# Side-chain requirements of a nanobody interface with a 4Fe-4S ferredoxin domain

The target is a 4Fe-4S ferredoxin iron-sulfur binding domain-containing protein from Thermodesulfobium.

Target sequence: MRLKINPKKCIGCQKCMDACKEINNSPESRIFISKNESTESFKITYCTMCGICEKVCPVKAIDRRKGVIDINPDACVGCKTCYYMCPFGAIEMISRQSTHYVKIIAQKCNLCEKNNFVAACAQACPTEAIVQAAAISTE

Starting nanobody, numbered sequentially along the chain: QVQLQESGGGLVQAGGSLRLSCAASGSSIEDLLMGWYRQAPGKQRELVAVILLTKIFYADSVKGRFTISRDNAKNTVYLQMDSLRPEDTAVYYCNADGYLEEYREYWGQGTQVTVSS

Structure prediction before any mutation:
């Protein structure tokens, strides 16, 4: 179910970021492409589903379900603990508008839960630099 | 599959120190989320410390007194416990997480730490 990343296949086209924005109906992508200027290579920033953010959240706004780590935006209080603790840089702090105020919350990849866990970024990648692992082998 | 064996627990006077070890076998712990948890009688198991790559997190109750570390060559995680207090009395468990594709946590059997006045 998790993403498998081969950055040597990345051509920097950013179609993964566009697909992520579209499937989540969001101006912010949850996967990021950056270029290493010195080596002319690309870095793909993504969530590995390692779970450190879930363990450190002081209000327990982050849960694990079937190997997917997901943030409940209604429970998040914006403390930034998970943002600082992610060794991969895969969590962003974003503004969430409500009728009367703006709230800052954490946002991360949830493996496209609303798309039945079919990762839009992997489907969009033309070079297979981003692929989604098969769910379970019974062999 | 990872197997975890804790050691280093025991009886110690308040203000004293202990070093817990968690020896792992079956797979390398280098890229795993490793941690220490504890459970006092009548209480829920609580997080003490976790380590993943360069990131370390401590519960507020132990910050400044406990140090988690990892020796990848020995495939071992440590918990140095200084300035021990009676409220640190608990069974301490080693945990490994994020090792398998689906999800899996591995737990040791636990080691007792008792801090007397």
């Amino acid at each position: 179910m998790r993403l498998k990343i081969n950055p040597k296949k990345c051509i920097g086209c950013q179609k993964c970021m566009d697909a992520c924005k579209e499937i989540n109906n969001s101006p912010e992508s949850r996967i990021f492409i950056s270029k290493n200027e010195s080596t002319e290579s690309f870095k793909i920033t993504y969530c590995t589903m390692c779970g450190i953010c879930e363990k450190v959240c002081p209000v327990k706004a982050i849960d694990r379900r079937k190997g997917v780590i997901d943030i409940n935006p209604d429970a998040c209080v914006g403390c930034k603990t998970c943002y600082y603790m992610c060794p991969f840089g895969a969590i962003e702090m974003i503004s969430r508008q409500s009728t009367h105020y703006v709230k800052i919350i954490a946002q991360k990849c949830n493996l496209c839960e609303k798309n039945n866990f079919v990762a839009a970024c992997a489907q969009a990648c033309p070079t297979e630099a981003i692929v989604q692992a098969a769910a379970i082998s019974t062999e | 599959q990872v197997q975890l064996q804790e050691s280093g627990g025991g009886l110690v006077q308040a203000g004293g120190s202990l070093r817990l070890s968690c020896a792992a076998s079956g797979s390398s712990i280098e890229d795993l989320l490793m941690g220490w948890y504890r459970q006092a009688p009548g209480k829920q198991r609580e997080l003490v410390a976790v380590i993943l790559l360069t990131k370390i997190f401590y519960a507020d109750s132990v910050k400044g007194r406990f140090t988690i570390s990892r020796d990848n060559a020995k495939n071992t995680v440590y918990l140095q416990m200084d300035s021990l207090r009676p409220e640190d009395t608990a069974v301490y468990y080693c945990n490994a997480d994020g090792y398998l594709e689906e999800y899996r946590e591995y737990w040791g059997q636990g080691t007792q730490v008792t801090v007397s006045s």

All structures and binding changes described here are computational predictions, not measurements.

## 1. L33H and L52F

Together, L33H and L52F bring a large predicted loss of binding. In the binder's CDR1, His33 keeps the leucine's contacts with target Gly51, Ile52 and Lys55 and adds a hydrogen bond to the Cys50 backbone. In CDR2, Phe52 still meets target Cys50, Ile52 and Pro87, and also reaches Phe88. However, binder Tyr37 loses its hydrogen bond to target Lys55. The rings may fit less well than the leucines, although neither can be blamed individually.

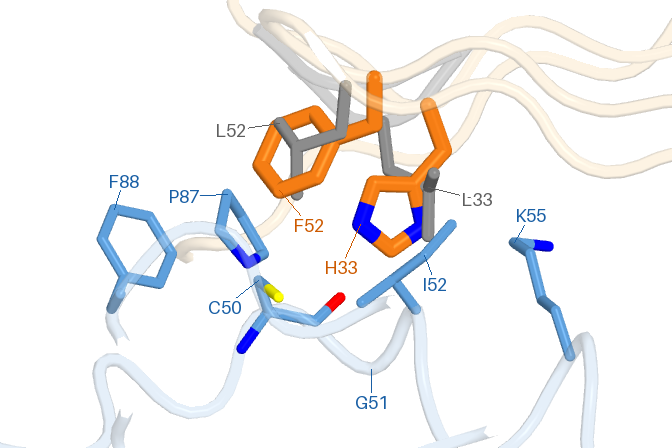
L33H and L52F beside target Cys50, Gly51, Ile52, Lys55, Pro87 and Phe88, with old side chains in gray, new ones in orange and target residues in blue. Dashes in these pictures mark polar contacts in a single prediction; the text goes by what most predictions agree on, which may be fewer bonds.

## 2. D97M

The D97M variant is predicted to bind less well than the working design, still the starting sequence. Asp97, in CDR3, forms salt bridges with target Lys55 and Arg64, whereas methionine only rests against Ile52 and Lys55. The pose shifts, and binder Leu52 and Leu53 lose part of their packing. The carboxylate probably helps to hold the nanobody in register.

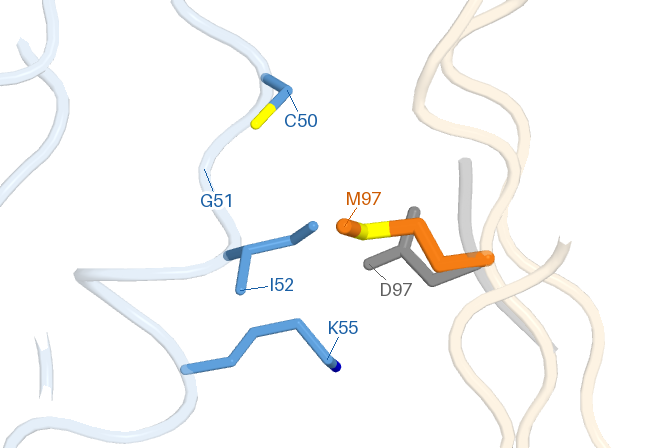
D97M near target Cys50, Gly51, Ile52 and Lys55, with the old binder superimposed on the new pose.

## 3. K55N

Given K55N, the variant is expected to fall short of the working design. The binder's own Lys55, in CDR2, lies along target Met85 and Pro87 and hydrogen-bonds to the Tyr84 backbone. Asparagine bonds to the Met85 backbone instead and packs only against Pro87. Lysine's long hydrocarbon stem and polar tip seem better suited to covering this surface.

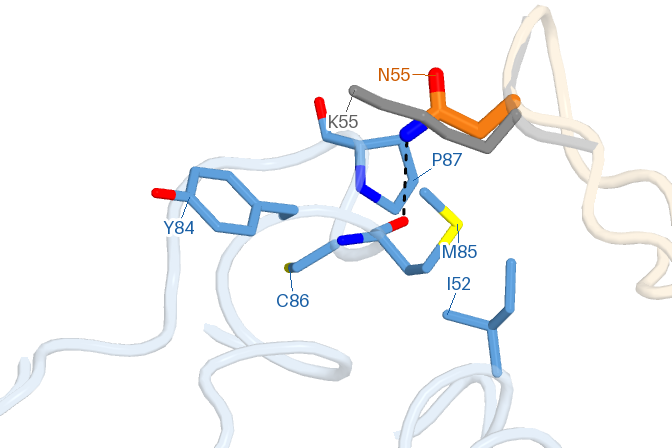
K55N with target Ile52, Tyr84, Met85, Cys86 and Pro87.

## 4. L53I and L100A

It seems that L53I and L100A, placed in the working design, are strongly unfavorable to predicted binding. Binder Ile53 meets target Pro87 and Phe88 just as leucine does, and binder position 100 only grazes target Arg2 before and after. The contacts do not explain the loss.

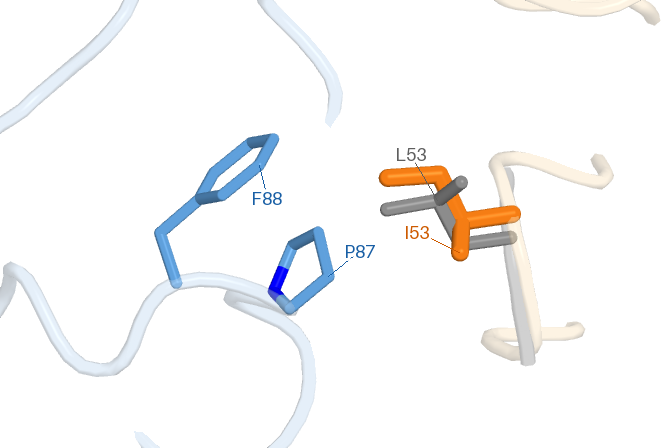
L53I beside target Pro87 and Phe88.

## 5. L52I and F57K

The modelled consequence of L52I with F57K is a loss of binding. Binder Ile52 keeps the leucine's partners and adds target Phe88. In the same loop, Phe57 covers target Val56 and Met85, but lysine retains only Val56. Binder Asp97 also loses its salt bridge to target Lys55. A charge on this nonpolar patch is a plausible cause, though the edits are not separated here.

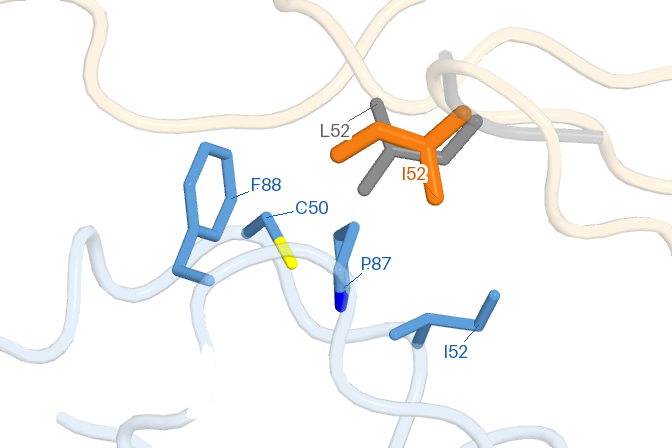
L52I among target Cys50, Ile52, Pro87 and Phe88.

## 6. K55V

With K55V, the nanobody is predicted to bind far worse. The model cannot place the variant reliably, so its contacts cannot be read. Short, branched valine has no side-chain donor for the target's Tyr84 backbone and presumably cannot span Met85 and Pro87. As with asparagine, reach appears to matter.

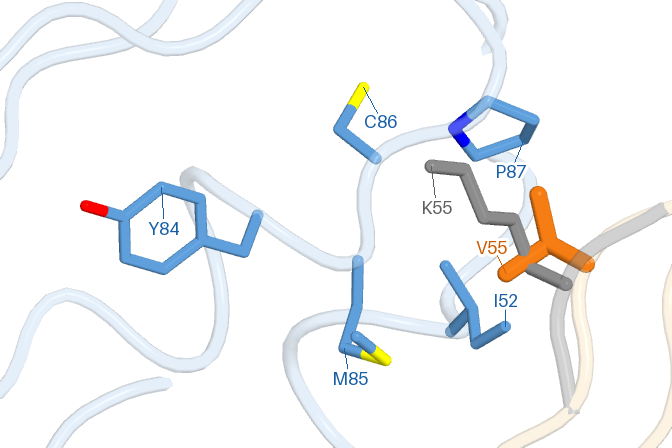
K55V with target Ile52, Tyr84, Met85, Cys86 and Pro87.

## 7. N95D

Given N95D, the variant is expected to surpass the working design. Asn95, at the base of CDR3, scarcely reaches target Lys55, while aspartate forms a salt bridge with it. The backbone of binder Leu100 also gains a hydrogen bond to target Arg2. The benefit probably comes from adding a complementary charge with almost no change in size. N95D is carried forward.

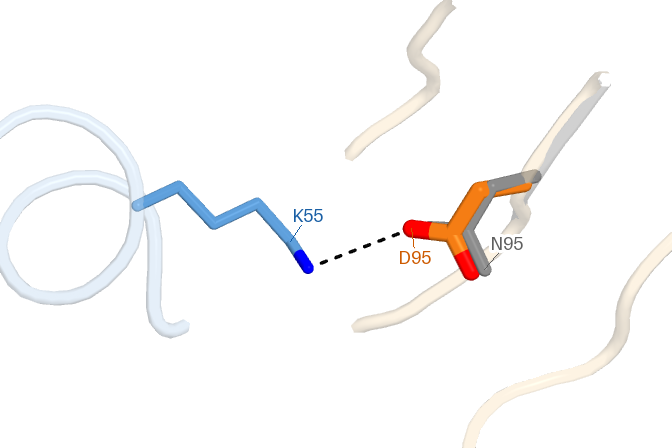
N95D beside target Lys55.

## 8. F57K

F57K on its own appears strongly unfavorable to predicted binding. This time the lysine touches both target Val56 and Met85, as the phenylalanine does. Touching the same residues need not be equally favorable: a flexible, charged chain is probably a poor substitute for a broad ring on these nonpolar helical residues.

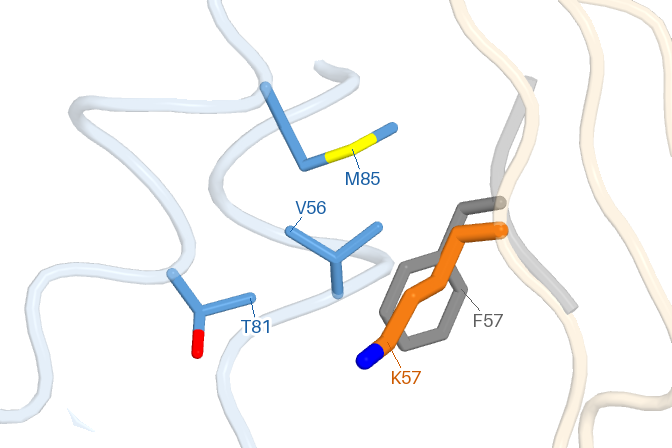
F57K against target Val56, Thr81 and Met85.

## 9. L52P and D97L

Combining L52P and D97L produces a large computed loss of binding. No dependable pose emerges. The pair replaces the leucine that sits on target Cys50, Ile52 and Pro87 and removes the charge paired with target Lys55 and Arg64. Proline may also distort CDR2, but the contributions cannot be disentangled.

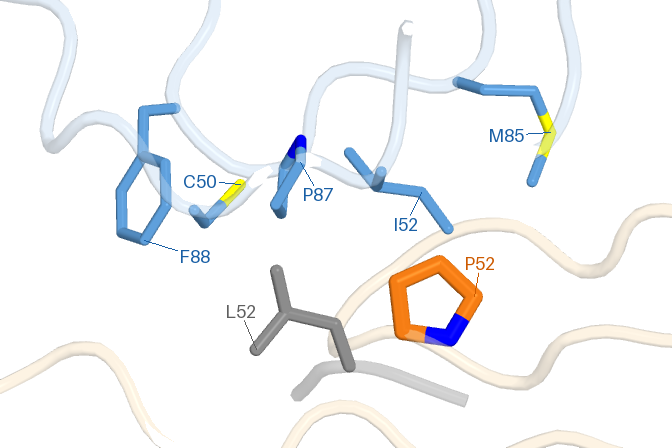
L52P with target Cys50, Ile52, Met85, Pro87 and Phe88.

## 10. E105R

The E105R variant is predicted to bind about as well as the working design. In CDR3, a salt bridge to target Lys55 gives way to a nearby positive charge. The glutamate may be dispensable because binder Asp95 and Asp97 already pair with that lysine. The edit is not adopted in this round.

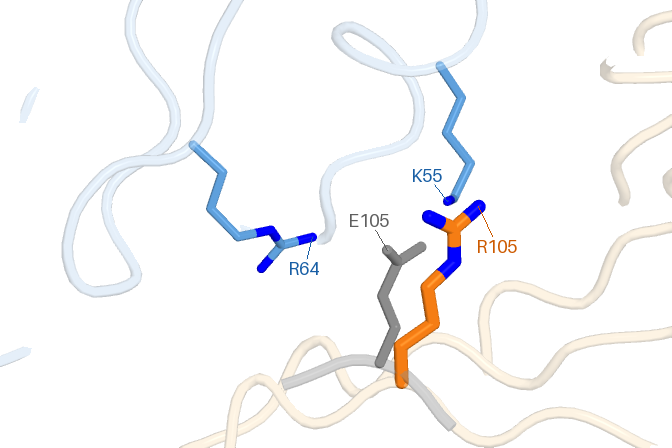
E105R near target Lys55 and Arg64.

## 11. I29V and T54D

Given I29V and T54D, the variant is expected to outperform the working design. Binder position 29, in CDR1, has no persistent target contact in either form, and Asp54, in CDR2, only brushes target Pro87, which threonine does not steadily reach. Elsewhere, binder Tyr99 gains packing against target Phe88, while Asp97 loses packing against target Lys55. The effect may be indirect, through loop conformation, and cannot be assigned to either edit. Both are carried forward.

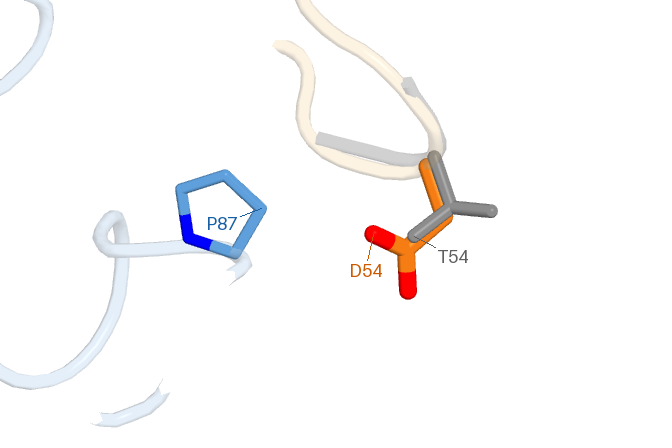
T54D beside target Pro87.

## 12. Y99L and Y103V

Y99L and Y103V together seem inconsequential for predicted binding. In CDR3, Tyr99 lies on target Thr48, Cys50 and Phe88, whereas leucine merely skims Arg2. Binder Val103 keeps target Gly67 and exchanges Arg64 for Ile136. Binder Asp97 again packs against target Lys55, which may offset the lost aromatic contacts. Neither edit is kept.

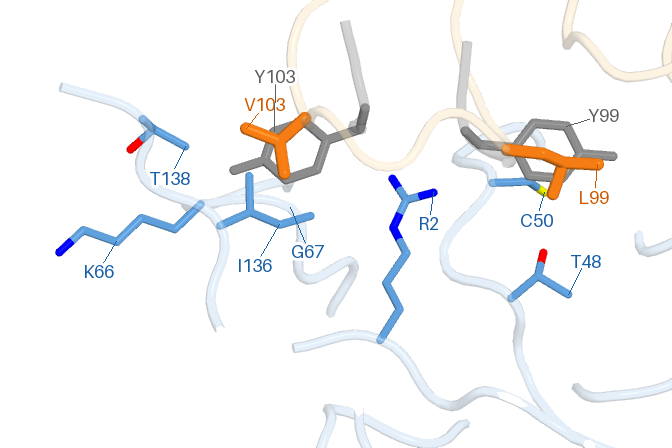
Y99L and Y103V with target Arg2, Thr48, Cys50, Lys66, Gly67, Ile136 and Thr138.

## 13. Y99D

Y99D makes little difference to modelled binding. Aspartate likewise gives up target Thr48, Cys50 and Phe88 for a marginal contact with Arg2, and binder Tyr103 trades target Arg64 for Arg2. In this background, the tyrosine's packing appears replaceable. The working design is unchanged.

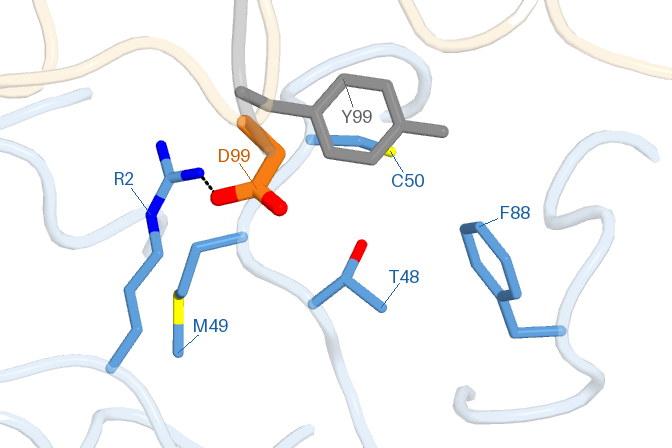
Y99D with target Arg2, Thr48, Met49, Cys50 and Phe88.

## 14. D95V

With D95V, the nanobody is predicted to bind much less well. Valine makes no lasting contact with the target, so the salt bridge to target Lys55 disappears, as does the hydrogen bond from binder Tyr37 to the same residue. Alongside N95D, this suggests that position 95 supports a polar network around the lysine, best served by a negative charge.

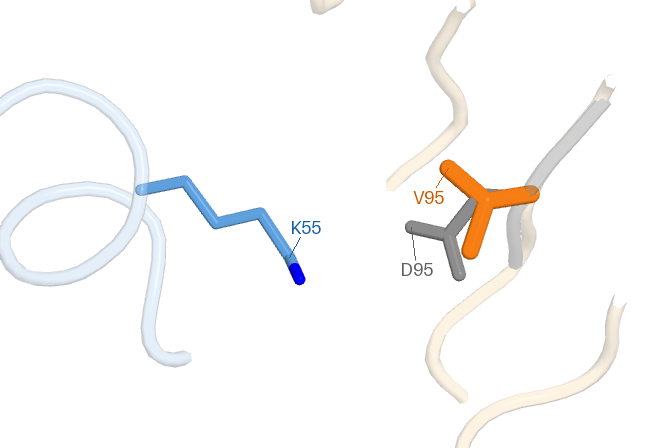
D95V beside target Lys55.

## 15. L52F and F57M

Given L52F and F57M, the variant is expected to trail the working design. Binder Phe52 adds target Phe88, and Met57 adds Thr81 to Val56 and Met85, but binder Val50 loses its contact with target Ile52. The wider coverage may come at the expense of a snug fit, though either edit could be responsible.

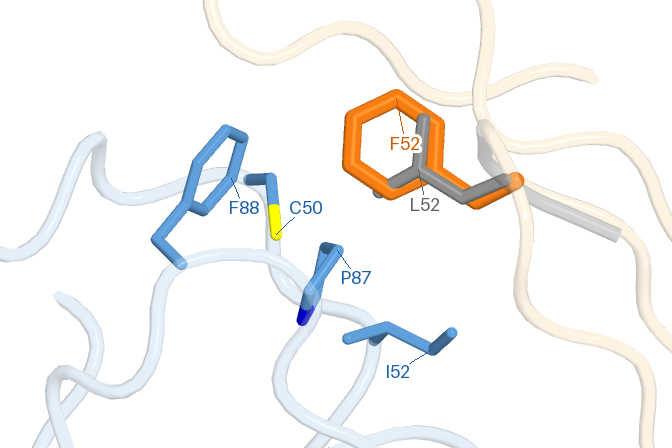
L52F among target Cys50, Ile52, Pro87 and Phe88.

## 16. E105R

E105R, placed in the present working design, appears favorable to predicted binding. As in round 10, arginine replaces a salt bridge with a like charge near target Lys55, so the contacts do not account for the gain. The background now includes I29V and T54D, and the benefit may depend on that context. E105R is carried forward.

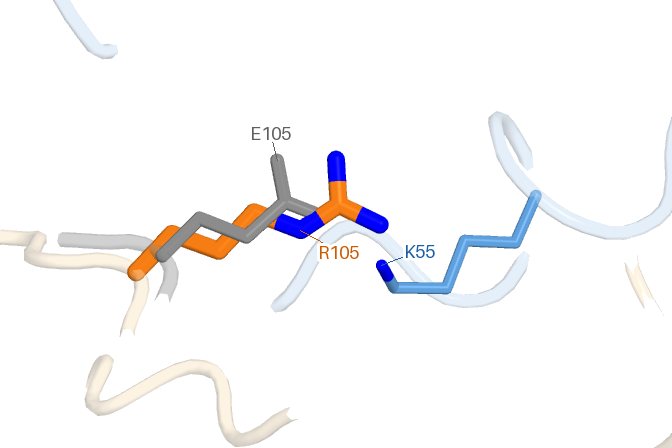
E105R near target Lys55.

## 17. Y99N

The computed consequence of Y99N is weaker binding. Asparagine hydrogen-bonds to target Arg2 but abandons Thr48, Cys50 and Phe88. Binder Tyr103 loses target Arg64, while Asp97 gains a salt bridge to it. Since leucine and aspartate give up the same packing without evident cost before E105R is adopted, lost packing alone is an insufficient explanation, and the background may again matter.

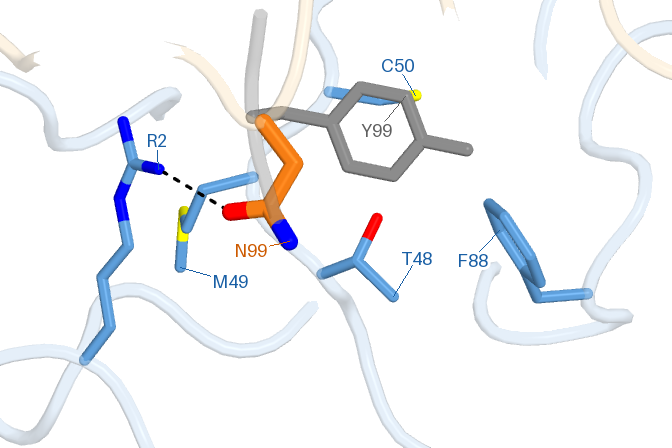
Y99N with target Arg2, Thr48, Met49, Cys50 and Phe88.

## 18. L33F

The L33F variant is predicted to bind far worse than the working design. Phenylalanine adds target Cys50 and Gly51 to the leucine's contacts with Ile52 and Lys55. However, binder Asp97 loses its salt bridge to target Lys55, binder Lys55 leaves target Cys86, and the Leu100 backbone releases target Arg2. The ring probably crowds the center of the interface, a reading consistent with the histidine variant of round 1.

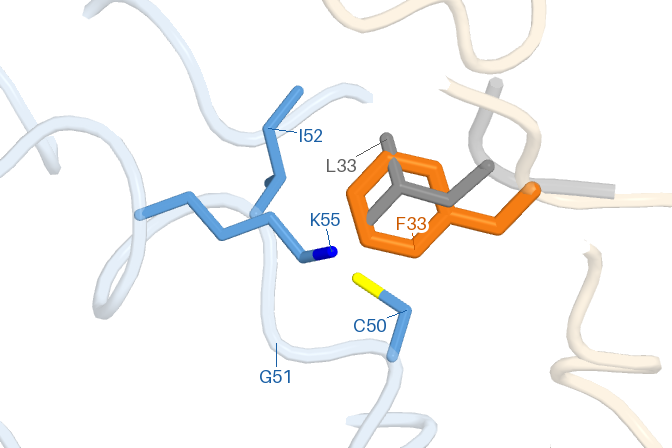
L33F against target Cys50, Gly51, Ile52 and Lys55.

## The final design and what the target favors

The best design is that of round 16, carrying I29V, T54D, N95D and E105R. It is predicted to bind far better than the starting nanobody, with a confidently modelled interface.

Final sequence: QVQLQESGGGLVQAGGSLRLSCAASGSSVEDLLMGWYRQAPGKQRELVAVILLDKIFYADSVKGRFTISRDNAKNTVYLQMDSLRPEDTAVYYCDADGYLEEYRRYWGQGTQVTVSS

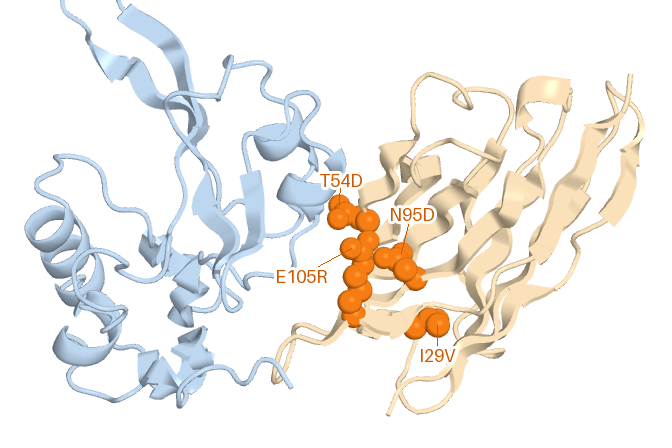
The whole final complex, with the target in pale blue, the binder in pale orange and the side chains that differ from the start as orange spheres.

The predictions favor a polar network around target Lys55: short acidic side chains at binder positions 95 and 97, supported by a hydrogen bond from Tyr37. Nonpolar replacements at either aspartate are disfavored. The preference does not extend to position 105, where arginine equals or exceeds glutamate for reasons the contacts leave open.

Beside this network, the target's nonpolar surface favors closely fitting side chains. Binder Leu33, Val50 and Leu52 surround target Ile52, and Leu52 and Leu53 cover Pro87 and Phe88. No variant replacing these leucines improves predicted binding, although only position 33 is tested alone. Binder position 57 favors an aromatic ring over lysine against target Val56 and Met85, while binder position 55 favors lysine, long enough to lie along Met85 and Pro87 and reach the Tyr84 backbone.

The CDR3 tip, where binder Leu100 and Glu101 engage target Arg2, seems more forgiving at positions 99 and 103, though Tyr99 is preferred to asparagine in the final background. Overall, the predictions argue against a ring at binder position 33, a short side chain at 55, a positive charge at 57, and extra packing obtained at the expense of the salt bridges to target Lys55.